Scientist: The surface this minibinder covers is a mix of helices, strands and loops on a GNAT superfamily N-acetyltransferase from Catenuloplanes.

The target sequence is MHPTITRAEASDAAWTTDLITRALEGHAPAVWLIPPRDRRHAILSRAIRTAVDAALVHGEVLCTPERNAVAVWLAHGAGDAWPTLPGRWDARVDAITAEFRDRFGRLATLLAAHHPAEPHHHLLFMAVEPNRRGEGLGSALLRAHHARLDAEGIPAYLVSGNPAARDLYARHGYRAADPLLLPDGAPFWPMWRPSRPGTPETTRN

The starting binder is MKESWNERFEKLRSMPVKESFKELLKLGEEFEKEVKEMKESGASEEEIKEFQEEFDFNAMVFVILRFGIN

In silico complex, binder last:
């Protein structure tokens, strides 16, 4: 199974944002954070676009030429600050309620408390078109970046919001911590991938 | 002279992750204090809403860039 994986460019920002938004907006954390569906889509789309634009400059965005799968990576650890994002941050998001701000703060606190201290690459988002799931595209995206990480001895981190994604990541060497619970009881999983040692006889074949 | 939320969050984005979380909490406290001050000084409902929206957007983007969920 060897799908082609390429690096995204600025011209890919719109379609990758749309795919990620559609994949994420129905997950338990997103629904809990912003319950009204139409507001949830609009708000997440703007925030995800900003993250994609930042990753195109400061991180790595991998995708398929068929525009049906995308993974967004950022490096974390010493020297991972981004003093300036692409473009000007003058866009506004229609505030929903003070309740939104409280929910956001609680989620951020949980995530920050469990964020690894060690330098690592963080998979911010991964999305595959629904009618193309189960065809190995998610695995291909992971293998492409993991090959670099393993060559450089870099661990990886992510937070999974659903069991199917968690199981995919587990097959690729991520170990789930105990789940964290949203206030409504829905679980999500911090997951760590240690760096992979090479074999003594075939470190590069 | 008070900086915009865009400018304040830009400074946060230049910090290491652990330090930036502490500063995010402090910005939340500043936000609440400044909203109160705007109300006491007679700022319009529209001015307050725009102030809140700028904070909310910056805070959301900051967390997404630092943590993300799959």
């Amino acid at each position: 199974m060897h799908p082609t994986i390429t690096r995204a460019e600025a011209s890919d920002a719109a379609w990758t944002t749309d795919l990620i938004t559609r994949a994420l907006e129905g997950h338990a954390p997103a629904v809990w954070l912003i319950p009204p569906r139409d507001r949830r889509h609009a708000i997440l789309s703007r925030a995800i676009r900003t993250a994609v634009d930042a990753a195109l400059v400061h991180g790595e965005v991998l995708c398929t030429p068929e525009r049906n799968a995308v993974a967004v990576w950022l490096a974390h650890g010493a020297g991972d600050a981004w003093p300036t994002l692409p473009g000007r941050w003058d866009a506004r998001v229609d505030a929903i309620t003070a309740e939104f701000r409280d929910r956001f703060g609680r989620l951020a606190t949980l995530l920050a408390a469990h964020h690894p201290a060690e330098p690592h690459h963080h998979l911010l988002f991964m999305a595959v078109e629904p009618n193309r799931r189960g065809e190995g595209l998610g695995s291909a995206l992971l293998r492409a970046h993991h090959a670099r990480l393993d060559a450089e001895g870099i661990p990886a981190y992510l937070v999974s919001g659903n069991p199917a994604a968690r199981d995919l990541y587990a097959r690729h060497g991520y170990r789930a911590a105990d789940p964290l619970l949203l206030p409504d009881g829905a679980p999500f999983w911090p997951m760590w991938r240690p760096s992979r040692p090479g074999t003594p006889e075939t470190t590069r074949n | 002279m008070k900086e915009s939320w865009n400018e304040r969050f830009e400074k946060l984005r230049s910090m290491p992750v652990k330090e930036s979380f502490k500063e995010l909490l402090k910005l939340g406290e500043e936000f609440e204090k400044e909203v109160k001050e705007m109300k006491e000084s007679g700022a319009s409902e529209e001015e307050i809403k725009e102030f809140q929206e700028e904070f909310d957007f910056n805070a959301m983007v900051f967390v997404i860039l630092r943590f993300g969920i799959n």

Colleague: Everything said here about structures and binding comes from computational prediction rather than measurement. The binder has three helices and a short tail.

Scientist: The first step puts glutamate in place of Ser14, in binder helix 1, and valine in place of Phe55, in helix 3. What happens?

Colleague: It comes out behind in the prediction. Position 14 loses a glancing contact, and valine seems too short to reach target Arg101, where the phenylalanine rests.

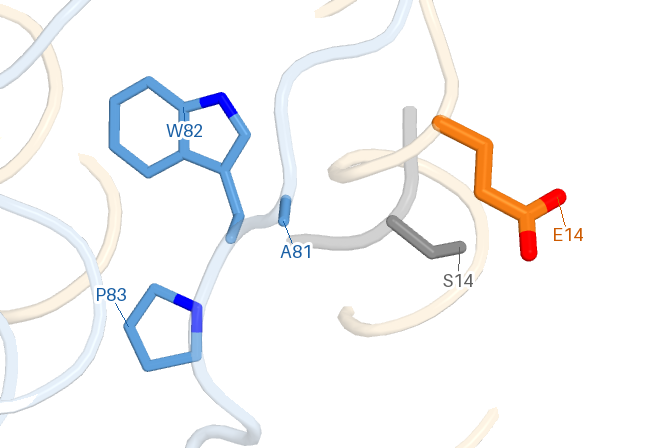
Glutamate in place of binder Ser14 near target Trp82, with the old side chain gray, the new orange and target residues blue. Here and below, any dashes link polar atoms that lie close in one sampled model; the text follows the consensus of the predictions, so the two can differ.

Scientist: And tyrosine in place of Phe21, in helix 2, with alanine in place of Asp56, in helix 3?

Colleague: Far behind in the prediction, with no reliable placement of the binder. Alanine cannot keep the salt bridge to target Arg101, and tyrosine's hydroxyl may crowd target Ala108, Thr109 and Ala112. Either could be responsible.

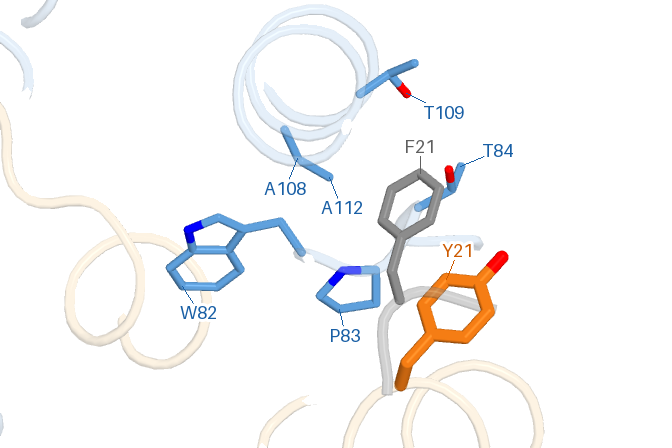
Tyrosine in place of binder Phe21, with target Ala108, Thr109 and Ala112.

Scientist: What about histidine in place of Lys49 and leucine in place of Met60, both in helix 3?

Colleague: The prediction is about level, so the starting design stays. Lys49 has little contact to lose, and leucine keeps methionine's hydrophobic contacts with target Ala47 and Phe104, though not Ile43.

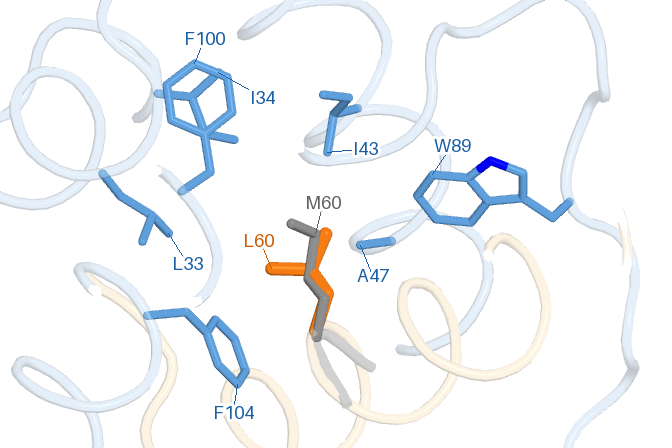
Leucine in place of binder Met60, with target Ile43, Ala47 and Phe104.

Scientist: Along that helix, tyrosine in place of Phe55, tryptophan in place of Ile64 and leucine in place of Phe67?

Colleague: These come out behind in the prediction. Tyrosine still meets target Arg101, and tryptophan trades target Ala47 for Leu33 and Leu44. The smaller leucine keeps target Leu111 but loses Ala112, His115 and a backbone hydrogen bond to His122, which may contribute.

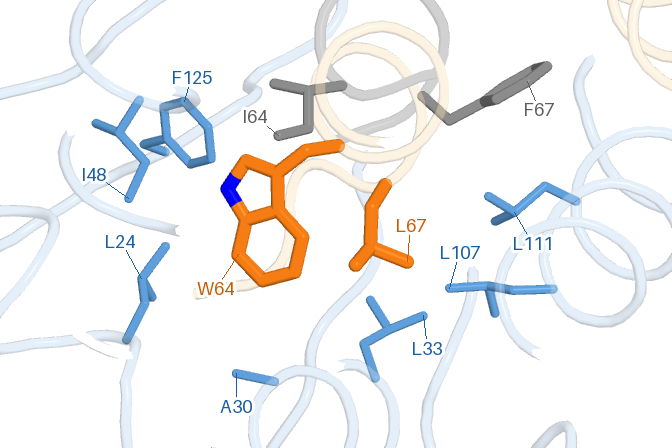
Leucine in place of binder Phe67 and tryptophan in place of Ile64, with target Leu111 and Phe125.

Scientist: Next, lysine in place of Arg13, tyrosine in place of Ala59 and asparagine in place of Arg66?

Colleague: This step comes out ahead in the prediction and becomes the best design so far. Where alanine only grazes target Phe104, tyrosine lies against Arg101, Phe104 and Gly105, plausibly filling empty space. Lysine and asparagine both touch target Trp82. No single mutation can take the credit.

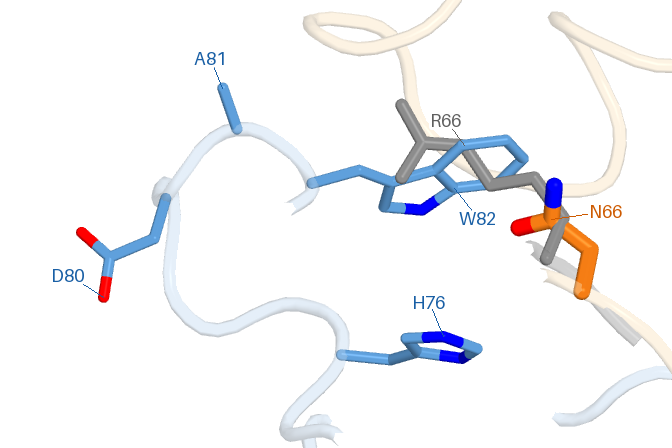
Asparagine in place of binder Arg66, with target His76 and Trp82.

Scientist: On that design, tyrosine in place of Phe31, arginine in place of Glu53 and glutamine in place of Asp56?

Colleague: The prediction puts it far behind. Tyrosine meets target Arg101 and arginine pairs with target Asp94, but neutral glutamine gives up the Arg101 salt bridge, a loss that may outweigh those gains.

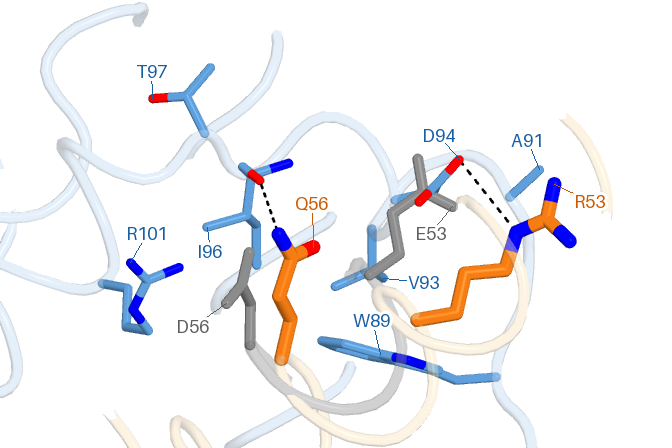
Glutamine in place of binder Asp56 and arginine in place of Glu53, with target Asp94, Ile96 and Arg101.

Scientist: Isoleucine in place of Ser14, aspartate in place of Phe31 and tyrosine in place of Gln52?

Colleague: Also far behind in the prediction, without a dependable binding position. The original residues hardly touch the target, so their contacts don't explain it.

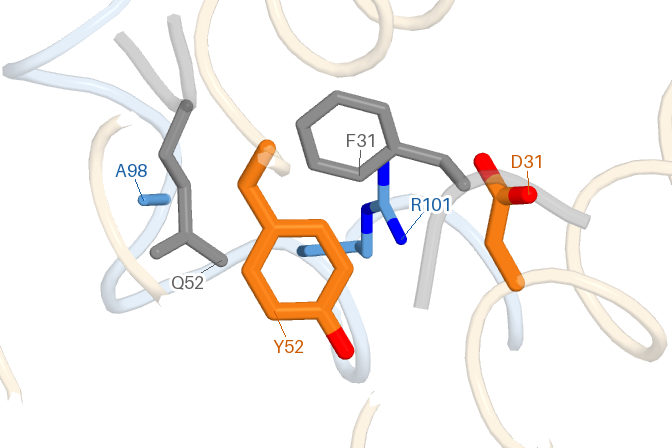
Tyrosine in place of binder Gln52 and aspartate in place of Phe31, with target Ala98 and Arg101.

Scientist: How about tyrosine in place of each of Phe57, Phe62 and Phe67?

Colleague: That comes out behind in the prediction. Position 57 shifts from target Arg46 and Ala47 to Trp89, while 62 stays on Trp82. Position 67 touches more residues but loses its hydrogen bond to target His122. An added hydroxyl may disturb the fit.

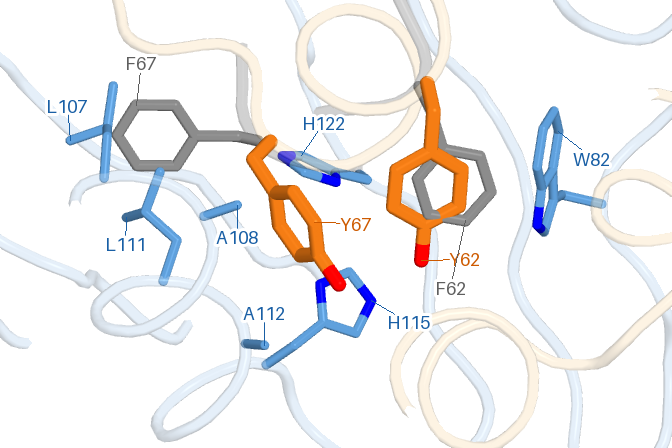
Tyrosine in place of binder Phe67 and Phe62, with target Trp82, Leu111 and His122.

Scientist: Proline in place of Phe21, lysine in place of Phe55 and phenylalanine in place of Leu65?

Colleague: Together they fall far behind in the prediction. Position 65 gains contacts, but 21 loses target Ala108 and 55 leaves target Arg101. Proline may distort helix 2, and lysine may be repelled by that arginine.

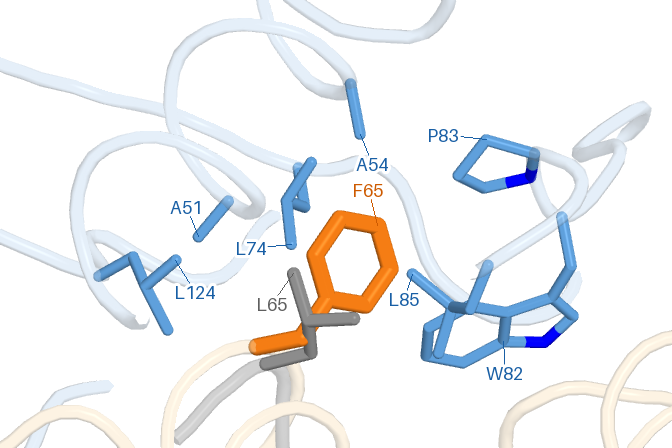
Phenylalanine in place of binder Leu65, with target Ala51, Leu74 and Trp82.

Scientist: Aspartate in place of Glu10 and glutamate in place of Asp56?

Colleague: Behind in the prediction, although aspartate pairs with target Arg88 and glutamate keeps the Arg101 salt bridge. Binder Phe67 and Ile69 lose backbone hydrogen bonds, so altered side-chain lengths may shift the binder.

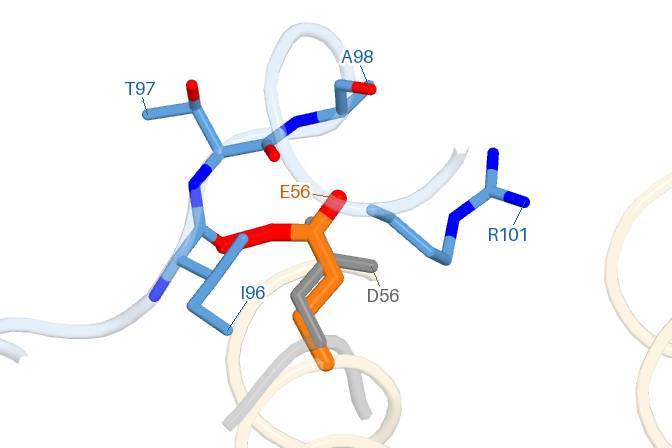
Glutamate in place of binder Asp56, with target Ile96, Thr97, Ala98 and Arg101.

Scientist: Arginine in place of Lys13, tyrosine in place of Asn58 and glutamate in place of Leu65?

Colleague: The trio comes out ahead in the prediction and is carried forward. Arginine regains target Leu85, and glutamate keeps target Ala51 while adding Trp82. Asn58 has no lasting contact, whereas tyrosine lies against target Leu85 and Trp89 and hydrogen-bonds to the latter's backbone. Together they may hold this target loop better.

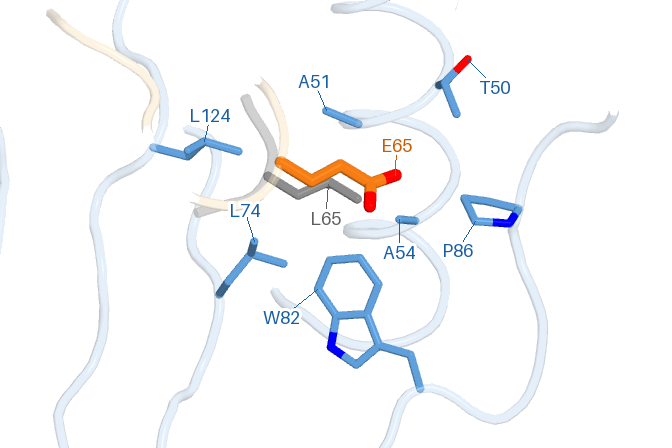
Glutamate in place of binder Leu65, with target Ala51 and Trp82.

Scientist: Then tyrosine in place of Phe67 and, in the tail, valine in place of Ile69?

Colleague: Ahead in the prediction, making this the best design so far. Tyrosine keeps the ring's contacts, and valine retains target Pro29, Val159 and Phe188 while losing Leu111. Binder Asn70 gains a hydrogen bond to target Tyr169 and loses one to Leu124, so the tail may settle differently.

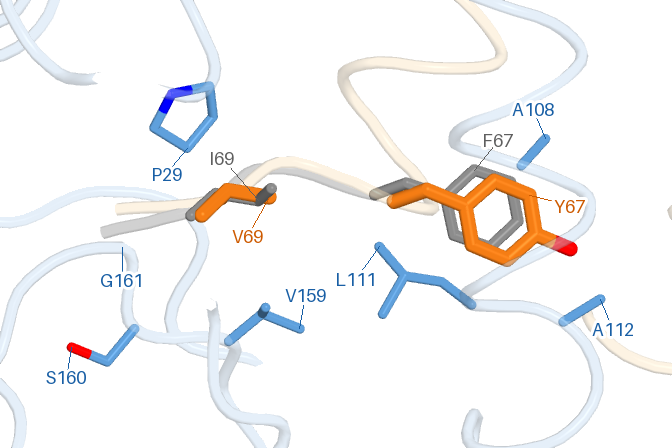
Valine in place of binder Ile69 and tyrosine in place of Phe67, with target Pro29, Leu111 and Val159.

Scientist: Phenylalanine in place of both Leu24, in helix 2, and Tyr67?

Colleague: They come out about even in the prediction, and neither is kept. Position 24 merely brushes target Ala108. Either ring at 67 covers target Ala108, Leu111 and Ala112, suggesting the hydroxyl matters little.

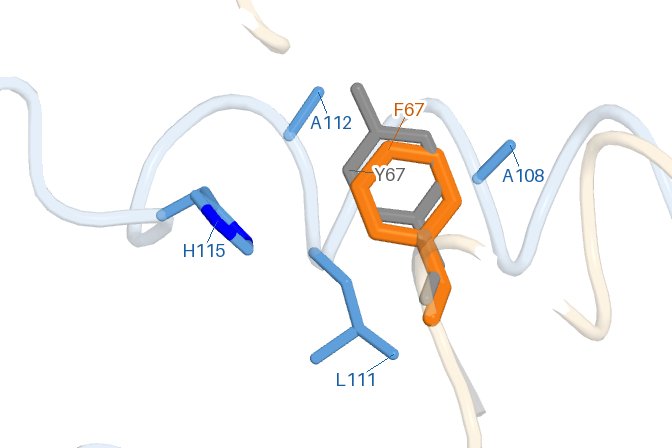
Phenylalanine in place of binder Tyr67, with target Ala108, Leu111 and Ala112.

Scientist: Glycine in place of Ser14 and tyrosine in place of Phe62?

Colleague: This pair lands behind in the prediction. Neither position has firm target contacts before or after, so those explain little. Flexible glycine might loosen helix 1.

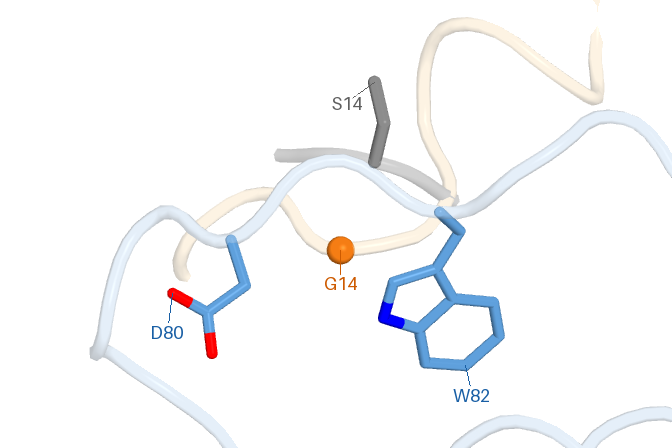
Glycine in place of binder Ser14 near target Asp80 and Trp82, with the old binder overlaid on the new pose.

Scientist: And those two mutations again, plus phenylalanine in place of Tyr67?

Colleague: In the prediction it draws roughly level with the best design so far, which stays. The ring keeps the same partners, and binder Asn70 regains its hydrogen bond to target Leu124, perhaps offsetting the other mutations.

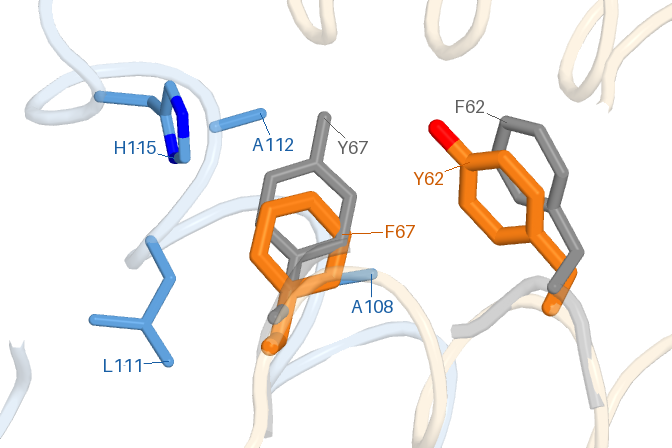
Phenylalanine in place of binder Tyr67 and tyrosine in place of Phe62, with target Leu111 and Ala112.

Scientist: Leucine in place of both Met60 and Asn70?

Colleague: That step comes out behind in the prediction. Position 60 again loses target Ile43, and 70 loses hydrogen bonds to target Leu123, Val159, Gly161 and Tyr169. Since leucine at 60 appears tolerated in an earlier step, the tail is the likelier cause.

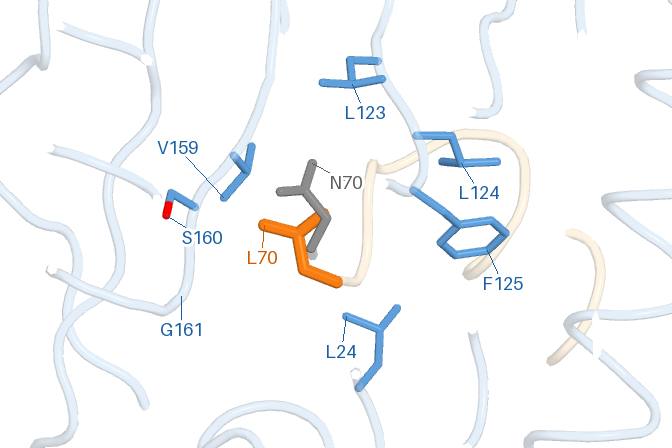
Leucine in place of binder Asn70, with target Leu123, Val159 and Gly161.

Scientist: Lysine in place of Glu50, leucine in place of Phe55 and aspartate in place of Tyr67?

Colleague: The design comes out far behind in the prediction, and its placement is uncertain. Glu50 and Phe55 only skim the target, whereas Tyr67 covers a hydrophobic patch that probably suits a short, charged aspartate poorly.

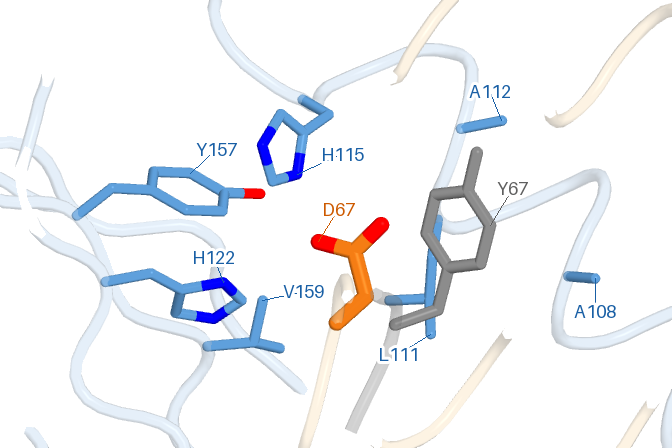
Aspartate in place of binder Tyr67, with target Ala108, Leu111 and Ala112.

Scientist: Which design is best overall?

Colleague: The one from the step introducing Val69, far ahead of the start in the prediction. It carries Tyr58, Tyr59, Glu65, Asn66, Tyr67 and Val69, with Arg13 restored.

Its sequence is MKESWNERFEKLRSMPVKESFKELLKLGEEFEKEVKEMKESGASEEEIKEFQEEFDFYYMVFVIENYGVN

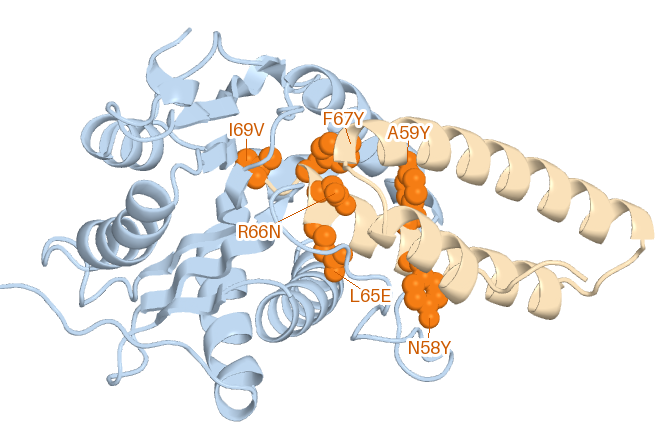
The final complex, with the target pale blue, the binder pale orange and side chains differing from the start as orange spheres.

Scientist: So what does this target want from a binder?

Colleague: The predictions favor a largely hydrophobic face on helix 3, with binder Met60, Val63 and Ile64 around target Phe104, and phenylalanine or tyrosine at 67 over target Leu111. They also favor aspartate at 56 to pair with target Arg101, and a hydrogen-bonding asparagine at 70. The leading design has tyrosines at 58 and 59, against target Trp89 and Phe104 respectively, and a small hydrophobic residue at 69, though none of these is tested alone.

With the same caution about grouped mutations, the predictions argue against neutralizing binder position 56, placing aspartate at 67 or leucine at 70, and putting proline into helix 2.